User: A minibinder of 85 residues covers a stretch of helices and loops on the sulfhydryl light chain from Lophotrochozoa. What is that surface like?

Target: MSKLSKEEIEEAKEVFELFDFWDGRDAEVDASKIGDVIRCVGLNPTLEIVKKNGGTDKMGEKSYKFEEFLPIHETIMNTLEQGTFADYMEAFKTFDREGQGYISGAELRHLLSSLGERLNDDQVDEIIRNTDLQEDLEGNVKYEEFIKKVMAGPYPD

Starting binder: SKQVKRAYRHLKVAFYRLRDIELRGGSSEEYEEELEEAEENFEEMAEDFIQALKDNGIDLPGLNTPESLYRYLMLRAFIIDLASQ

Advisor: The binder's first helix lies across the target's Val15, Leu18, Phe19 and Cys40, flanked by charged residues. Its third helix meets a hydrophobic patch including the target's Leu112, Ile127, Val150 and Met151. All structures and outcomes here are computed, not measured, with each swap's effect inferred from the predicted interface. Every design is made from the best so far, the template, and compared with it.

User: Tell me if Phe78→Ala in the binder compromises binding.

Advisor: No, predicted binding is intact, but no better, so the template stays. Phe78 rests against the target's Leu111, Leu112 and Leu115, whereas alanine only grazes Leu115 and Gly116. The binder's Leu82 now reaches Leu115, which may compensate.

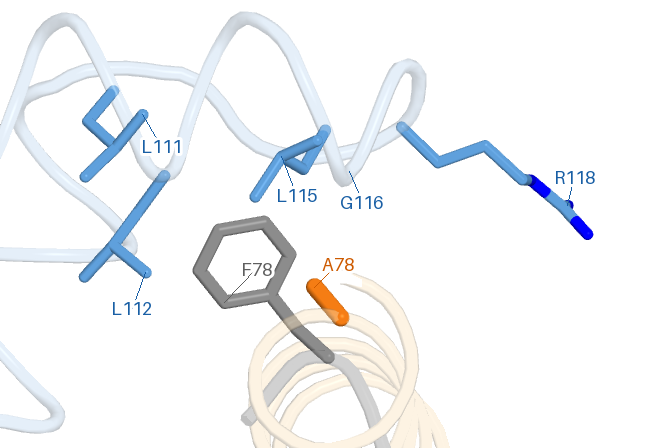
Phe78→Ala near target Leu111, Leu112 and Leu115, with the old side chain gray, the new one orange and target residues blue. Only one of the repeated predictions is pictured each time, with dashes for its possible hydrogen bonds; a bond that most other predictions lack is treated as absent in the text.

User: If the binder carried Glu43→Asp + Arg71→Leu, would binding get stronger?

Advisor: Yes, it is predicted to, and this becomes the template. Position 43 makes no lasting target contact either way. Leu71 gives up arginine's salt bridge to the target's Glu126 but lies against Gln123, Glu126 and Ile127. A nonpolar side chain may suit this spot, though the pair doesn't isolate that.

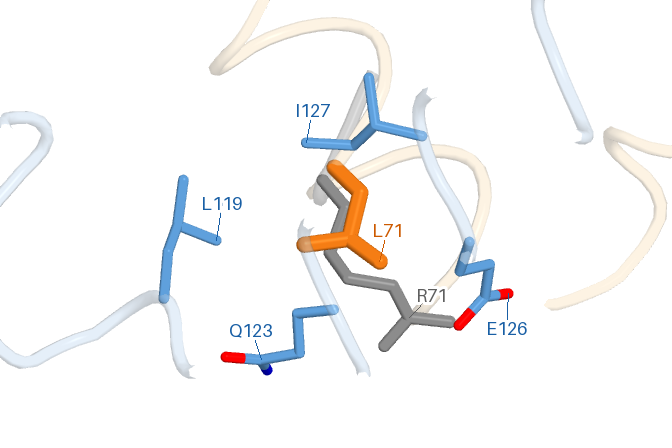
Arg71→Leu beside target Gln123, Glu126 and Ile127.

User: What does Lys12→Arg + Ile80→Asn do to affinity?

Advisor: It reduces predicted affinity, so neither is kept. Arg12 loses lysine's hydrogen bond to the target's Arg39 backbone, keeps the one to Cys40 and adds a salt bridge to Asp157. Asn80 trades isoleucine's packing against target Asn44, Tyr88 and Met151 for hydrogen bonds to Tyr88 and the Pro45 backbone. These may not repay the lost packing, but either swap could be responsible.

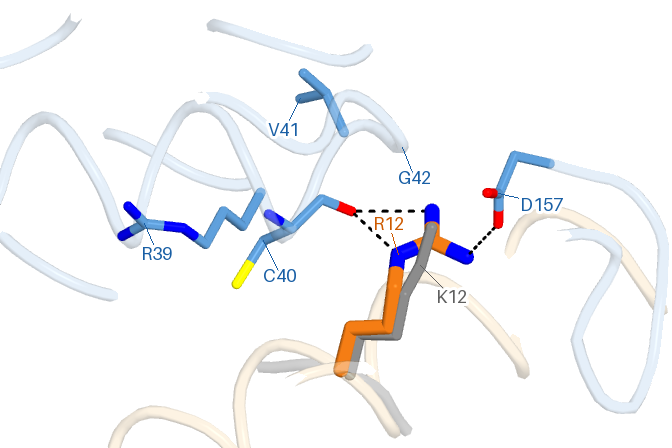
Lys12→Arg beside target Arg39, Cys40 and Asp157.

User: Should the Lys2→Ile + Leu53→Ser design bind worse than the template?

Advisor: No, it is expected to bind about the same, and the template stands. Neither residue at position 2 engages the target, and Leu53 only brushes the target's Tyr155, so serine has little to lose.

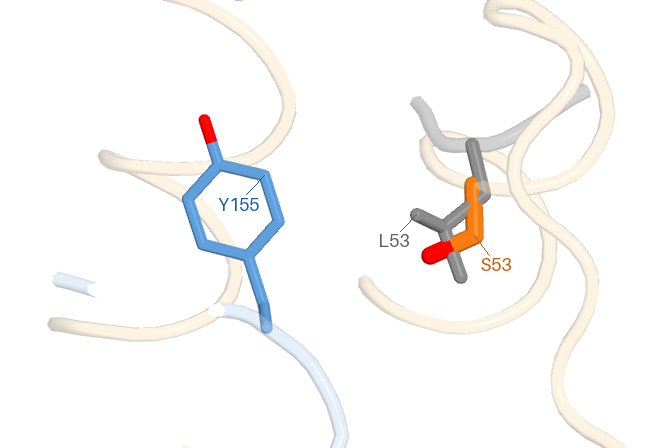
Leu53→Ser near target Tyr155.

User: True or false: Lys5→Arg strengthens binding.

Advisor: False; modelled binding is essentially unchanged, so lysine stays. Both side chains form a salt bridge with the target's Glu11, and arginine's extra hydrogen bond to the Asp157 backbone brings no evident gain.

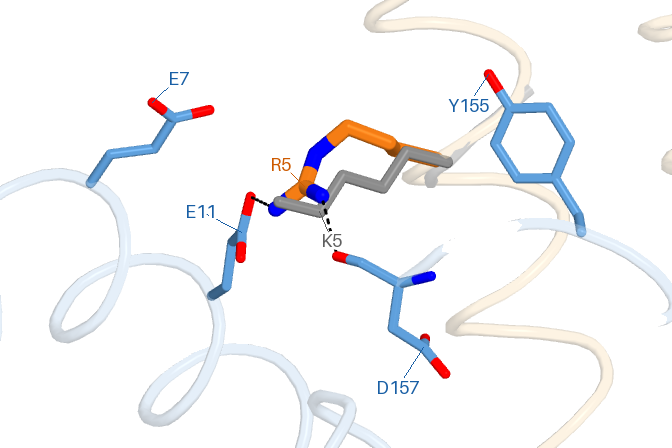
Lys5→Arg with target Glu11 and Asp157.

User: Would Tyr16→Ser + Phe78→Trp leave the binder binding any differently?

Advisor: Yes, more weakly in the prediction, and both are dropped. Tyr16 spreads over the target's Asp36, Arg39 and Cys40, while serine offers only a hydrogen bond to Asp36. Trp78 still meets target Leu111 and Leu112 and adds a hydrogen bond to the Leu115 backbone. Losing the tyrosine ring is a plausible cause, though tryptophan's bulk could also matter.

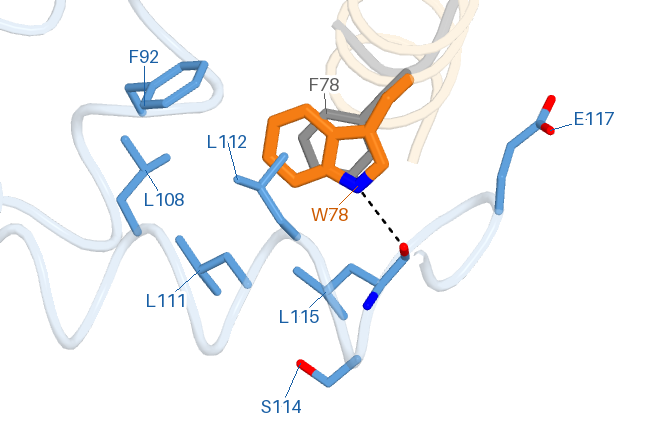
Phe78→Trp among target Leu111, Leu112 and Leu115.

User: Tell me if Arg76→Gln + Leu82→Asn compromises binding.

Advisor: It doesn't; predicted binding strengthens, making this the template. Gln76 stays against the target's Val150 and Met151 and keeps the Val150 backbone hydrogen bond, losing those to Asn44 and Met151. Asn82 retains target Ala91 but leaves Phe92 and Phe95. Elsewhere, the binder's Tyr16 gains a hydrogen bond to target Arg39, and its Arg19 pairs with Asp36, albeit near Arg39's like charge. The local losses don't explain the gain, and neither swap can be credited alone.

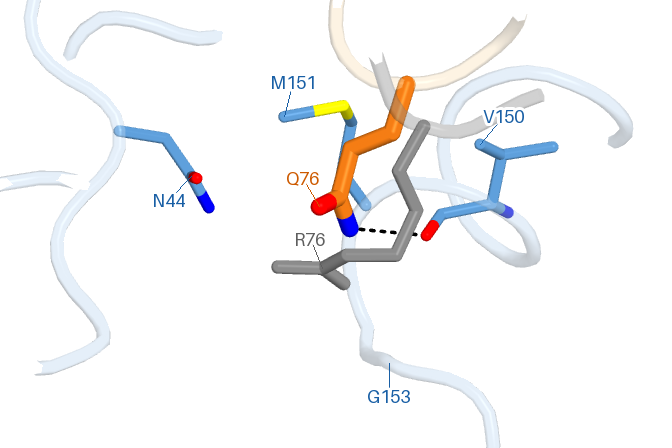
Arg76→Gln beside target Asn44, Val150 and Met151.

User: With Tyr8→Phe + Asp81→Thr, would binding get stronger?

Advisor: No, computed binding stays about the same, and so does the template. Phe8 lies on the target's Pro154 and Tyr155 as tyrosine does, suggesting the hydroxyl is dispensable. Thr81 exchanges a salt bridge with target Arg39 for contact with Leu47.

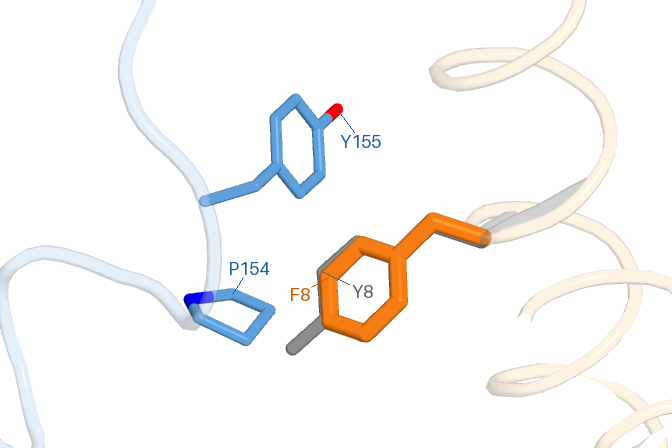
Tyr8→Phe against target Pro154 and Tyr155.

User: What does Lys2→Asn do to affinity?

Advisor: It leaves predicted affinity alone and isn't carried forward. Lysine and asparagine both just skim the target's Glu7, so this position probably contributes little.

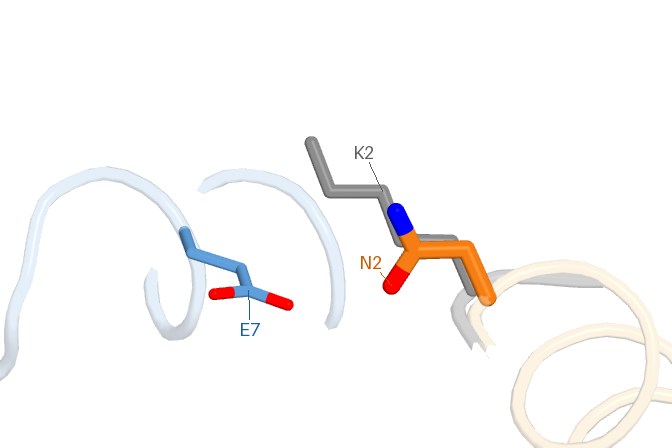
Lys2→Asn near target Glu7.

User: Should the Ile79→Leu design bind worse than the template?

Advisor: No, it is predicted to bind better and becomes the template. Both residues nestle among the target's Phe92, Ile147, Val150 and Met151, though leucine lets go of Tyr88. Along the same helix, the binder's Glu67, Ser68 and Phe78 gain contact with target Leu119, Ile127 and Ala91, respectively. Leucine branches farther from the backbone and favors helices more, which may help seat this one.

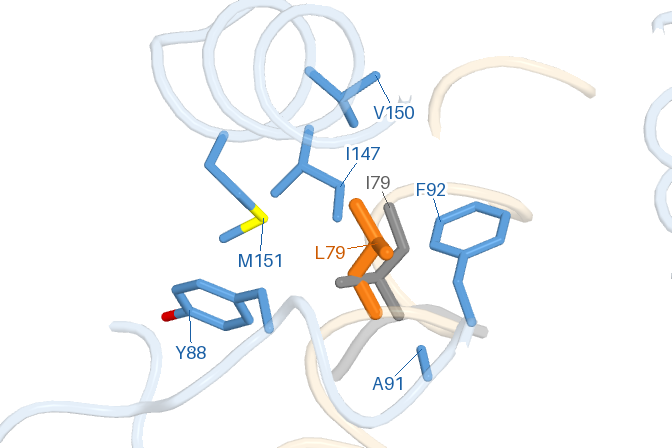
Ile79→Leu among target Tyr88, Phe92, Ile147, Val150 and Met151.

User: True or false: Ile58→Val + Met74→Pro strengthens binding.

Advisor: False; predicted binding gets much weaker, and both are discarded. Val58 loses only a faint touch on the target's Tyr155 and Pro156. Pro74 loses methionine's contact with target Leu115 and, lacking a backbone amide hydrogen, may distort the third helix. That makes proline the likelier cause, though it isn't isolated.

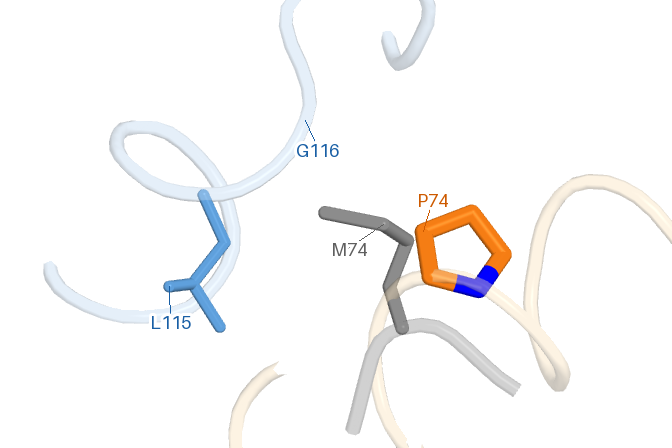
Met74→Pro near target Leu115 and Gly116.

User: Would Leu71→Tyr make any difference to binding?

Advisor: Yes, it is modelled to bind more weakly, so leucine stays. In this template, Leu71 sits among the target's Leu112, Leu119 and Ile127. Tyrosine adds a hydrogen bond to Gln123 but loses Leu112, and the binder's Glu67 and Ser68 lose their hold on Leu119 and Ile127. The ring seems too bulky to settle as leucine does.

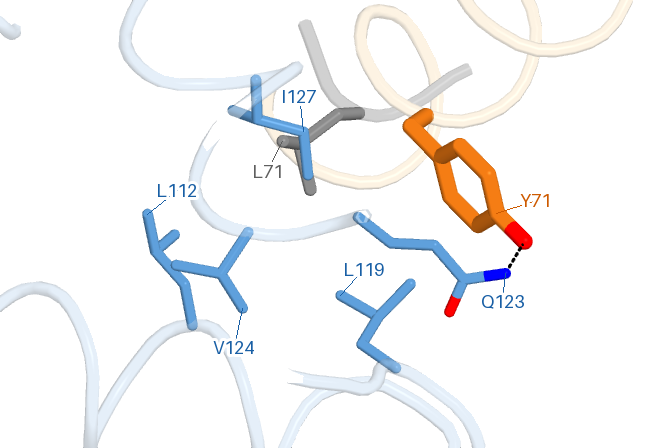
Leu71→Tyr among target Leu112, Leu119, Gln123 and Ile127.

User: Tell me if Tyr72→Met + Ile80→Asn compromises binding.

Advisor: Yes, severely in the prediction, so the template is unchanged. Met72 still touches the target's Val150 and Pro154 but cannot make tyrosine's hydrogen bonds to the Val150 and Gly153 backbone. Asn80 hydrogen-bonds to target Tyr88 and, backbone to backbone, to Leu47, but abandons Asn44 and Met151. Both designs with Asn80 lose ground, and the larger drop here may reflect the missing tyrosine.

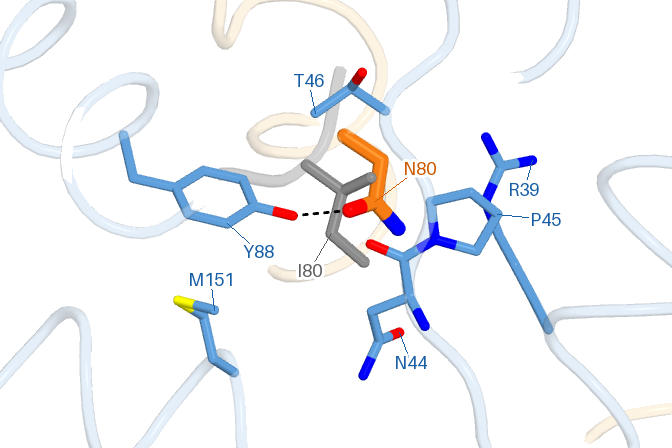
Ile80→Asn near target Arg39, Asn44, Tyr88 and Met151.

User: If the binder carried Leu71→Arg, would binding get stronger?

Advisor: No, it is expected to weaken, and leucine remains. Arginine hydrogen-bonds to the target's Gln123 and the Arg118 backbone but leaves Leu112 and Ile127. This reversal isolates position 71, supporting leucine's part in the earlier gain. As with tyrosine, polar contacts apparently cannot replace a compact hydrophobic fit.

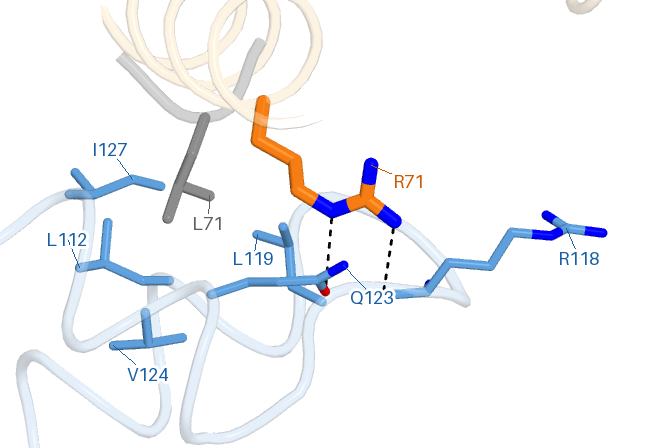
Leu71→Arg near target Leu112, Arg118, Gln123 and Ile127.

User: What does Glu67→Ala + Tyr70→Phe do to affinity?

Advisor: It reduces computed affinity, so neither is kept. Glu67 leans on the target's Leu119, which alanine scarcely reaches. Tyr70 lies against target Arg118 and Leu119, while phenylalanine makes no lasting contact. Both swaps loosen the hold on this loop, so either could account for the drop.

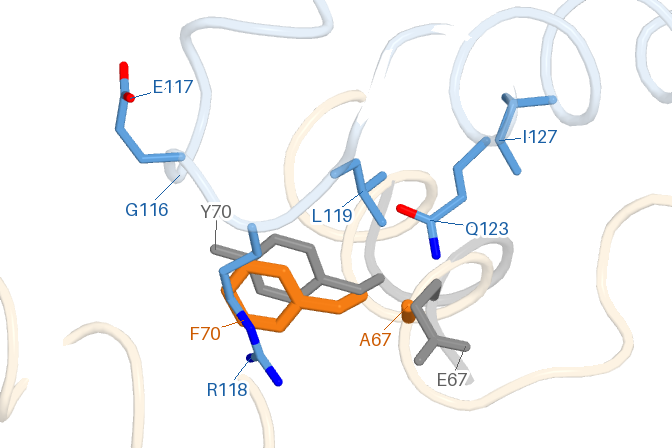
Glu67→Ala + Tyr70→Phe near target Arg118, Leu119 and Gln123.

User: Should the Arg19→His + Met74→Tyr design bind worse than the template?

Advisor: Yes, far worse by prediction, and it is set aside. His19 loses the salt bridge to the target's Asp36, though it also escapes Arg39's like charge. Tyr74 touches target Gly116 rather than Leu115. Both replacements for Met74 lose Leu115 and accompany large drops, hinting that this contact matters, but each comes with another swap.

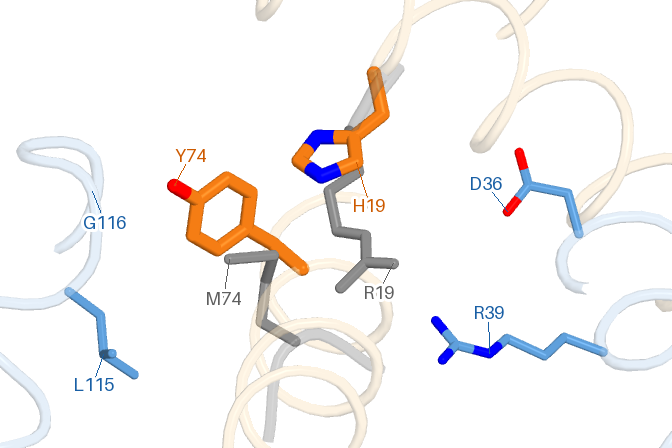
Arg19→His + Met74→Tyr with target Asp36, Arg39, Leu115 and Gly116.

User: True or false: Leu63→Ala strengthens binding.

Advisor: False; predicted binding gets weaker, so leucine stays. Leu63, in a binder loop, rests on the target's Pro154, while alanine only brushes Asn130. The binder's Ser68, Phe78 and Leu79 also lose contacts, suggesting that Leu63 helps position the third helix.

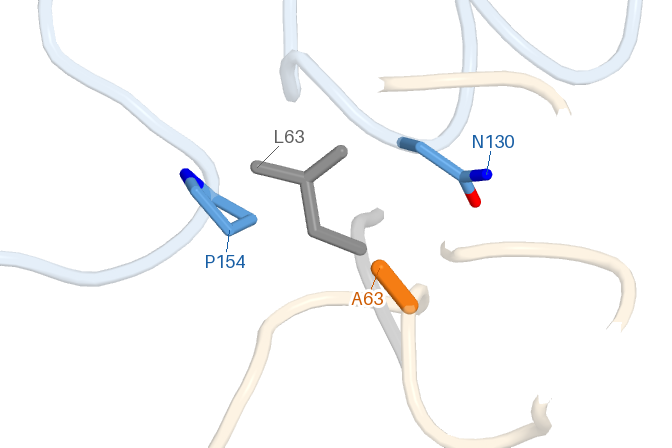
Leu63→Ala near target Asn130 and Pro154.

User: Which design is best overall?

Advisor: The one carrying Glu43→Asp + Arg71→Leu + Arg76→Gln + Ile79→Leu + Leu82→Asn. It is predicted to bind far better than the start, with a confidently modelled interface.

Final binder: SKQVKRAYRHLKVAFYRLRDIELRGGSSEEYEEELEEAEENFDEMAEDFIQALKDNGIDLPGLNTPESLYLYLMLQAFLIDNASQ

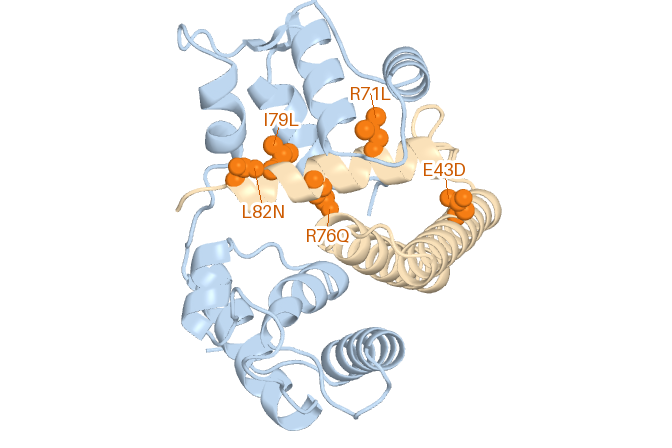
The final complex, with the target pale blue, the binder pale orange and side chains that differ from the start as orange spheres.

User: What does this target want from a binder?

Advisor: The predictions favor hydrophobic side chains of the right shape along and just before the third helix. Single swaps support leucine at 71 against the target's Leu112, Leu119 and Ile127, at 79 against Phe92, Ile147, Val150 and Met151, and at 63 against Pro154.

Paired swaps suggest, less firmly, keeping the binder's Tyr72 for its hydrogen bonds to the target backbone, Met74 and Ile80 for nonpolar packing, and Glu67 and Tyr70 against the target's Leu119 loop. Gln76 and Asn82 are favored together. On the first helix, the binder's Tyr16 and Arg19 appear worth keeping near target Asp36 and Arg39, while its Val13 covers a hydrophobic spot but is untested.

Binder positions 2, 5, 8, 53 and 81 tolerate the swaps tried, as does 78 with alanine. The predictions disfavor bulky or charged residues at 71, shrinking Leu63 and, probably, proline within the third helix or trading hydrophobic packing for extra hydrogen bonds.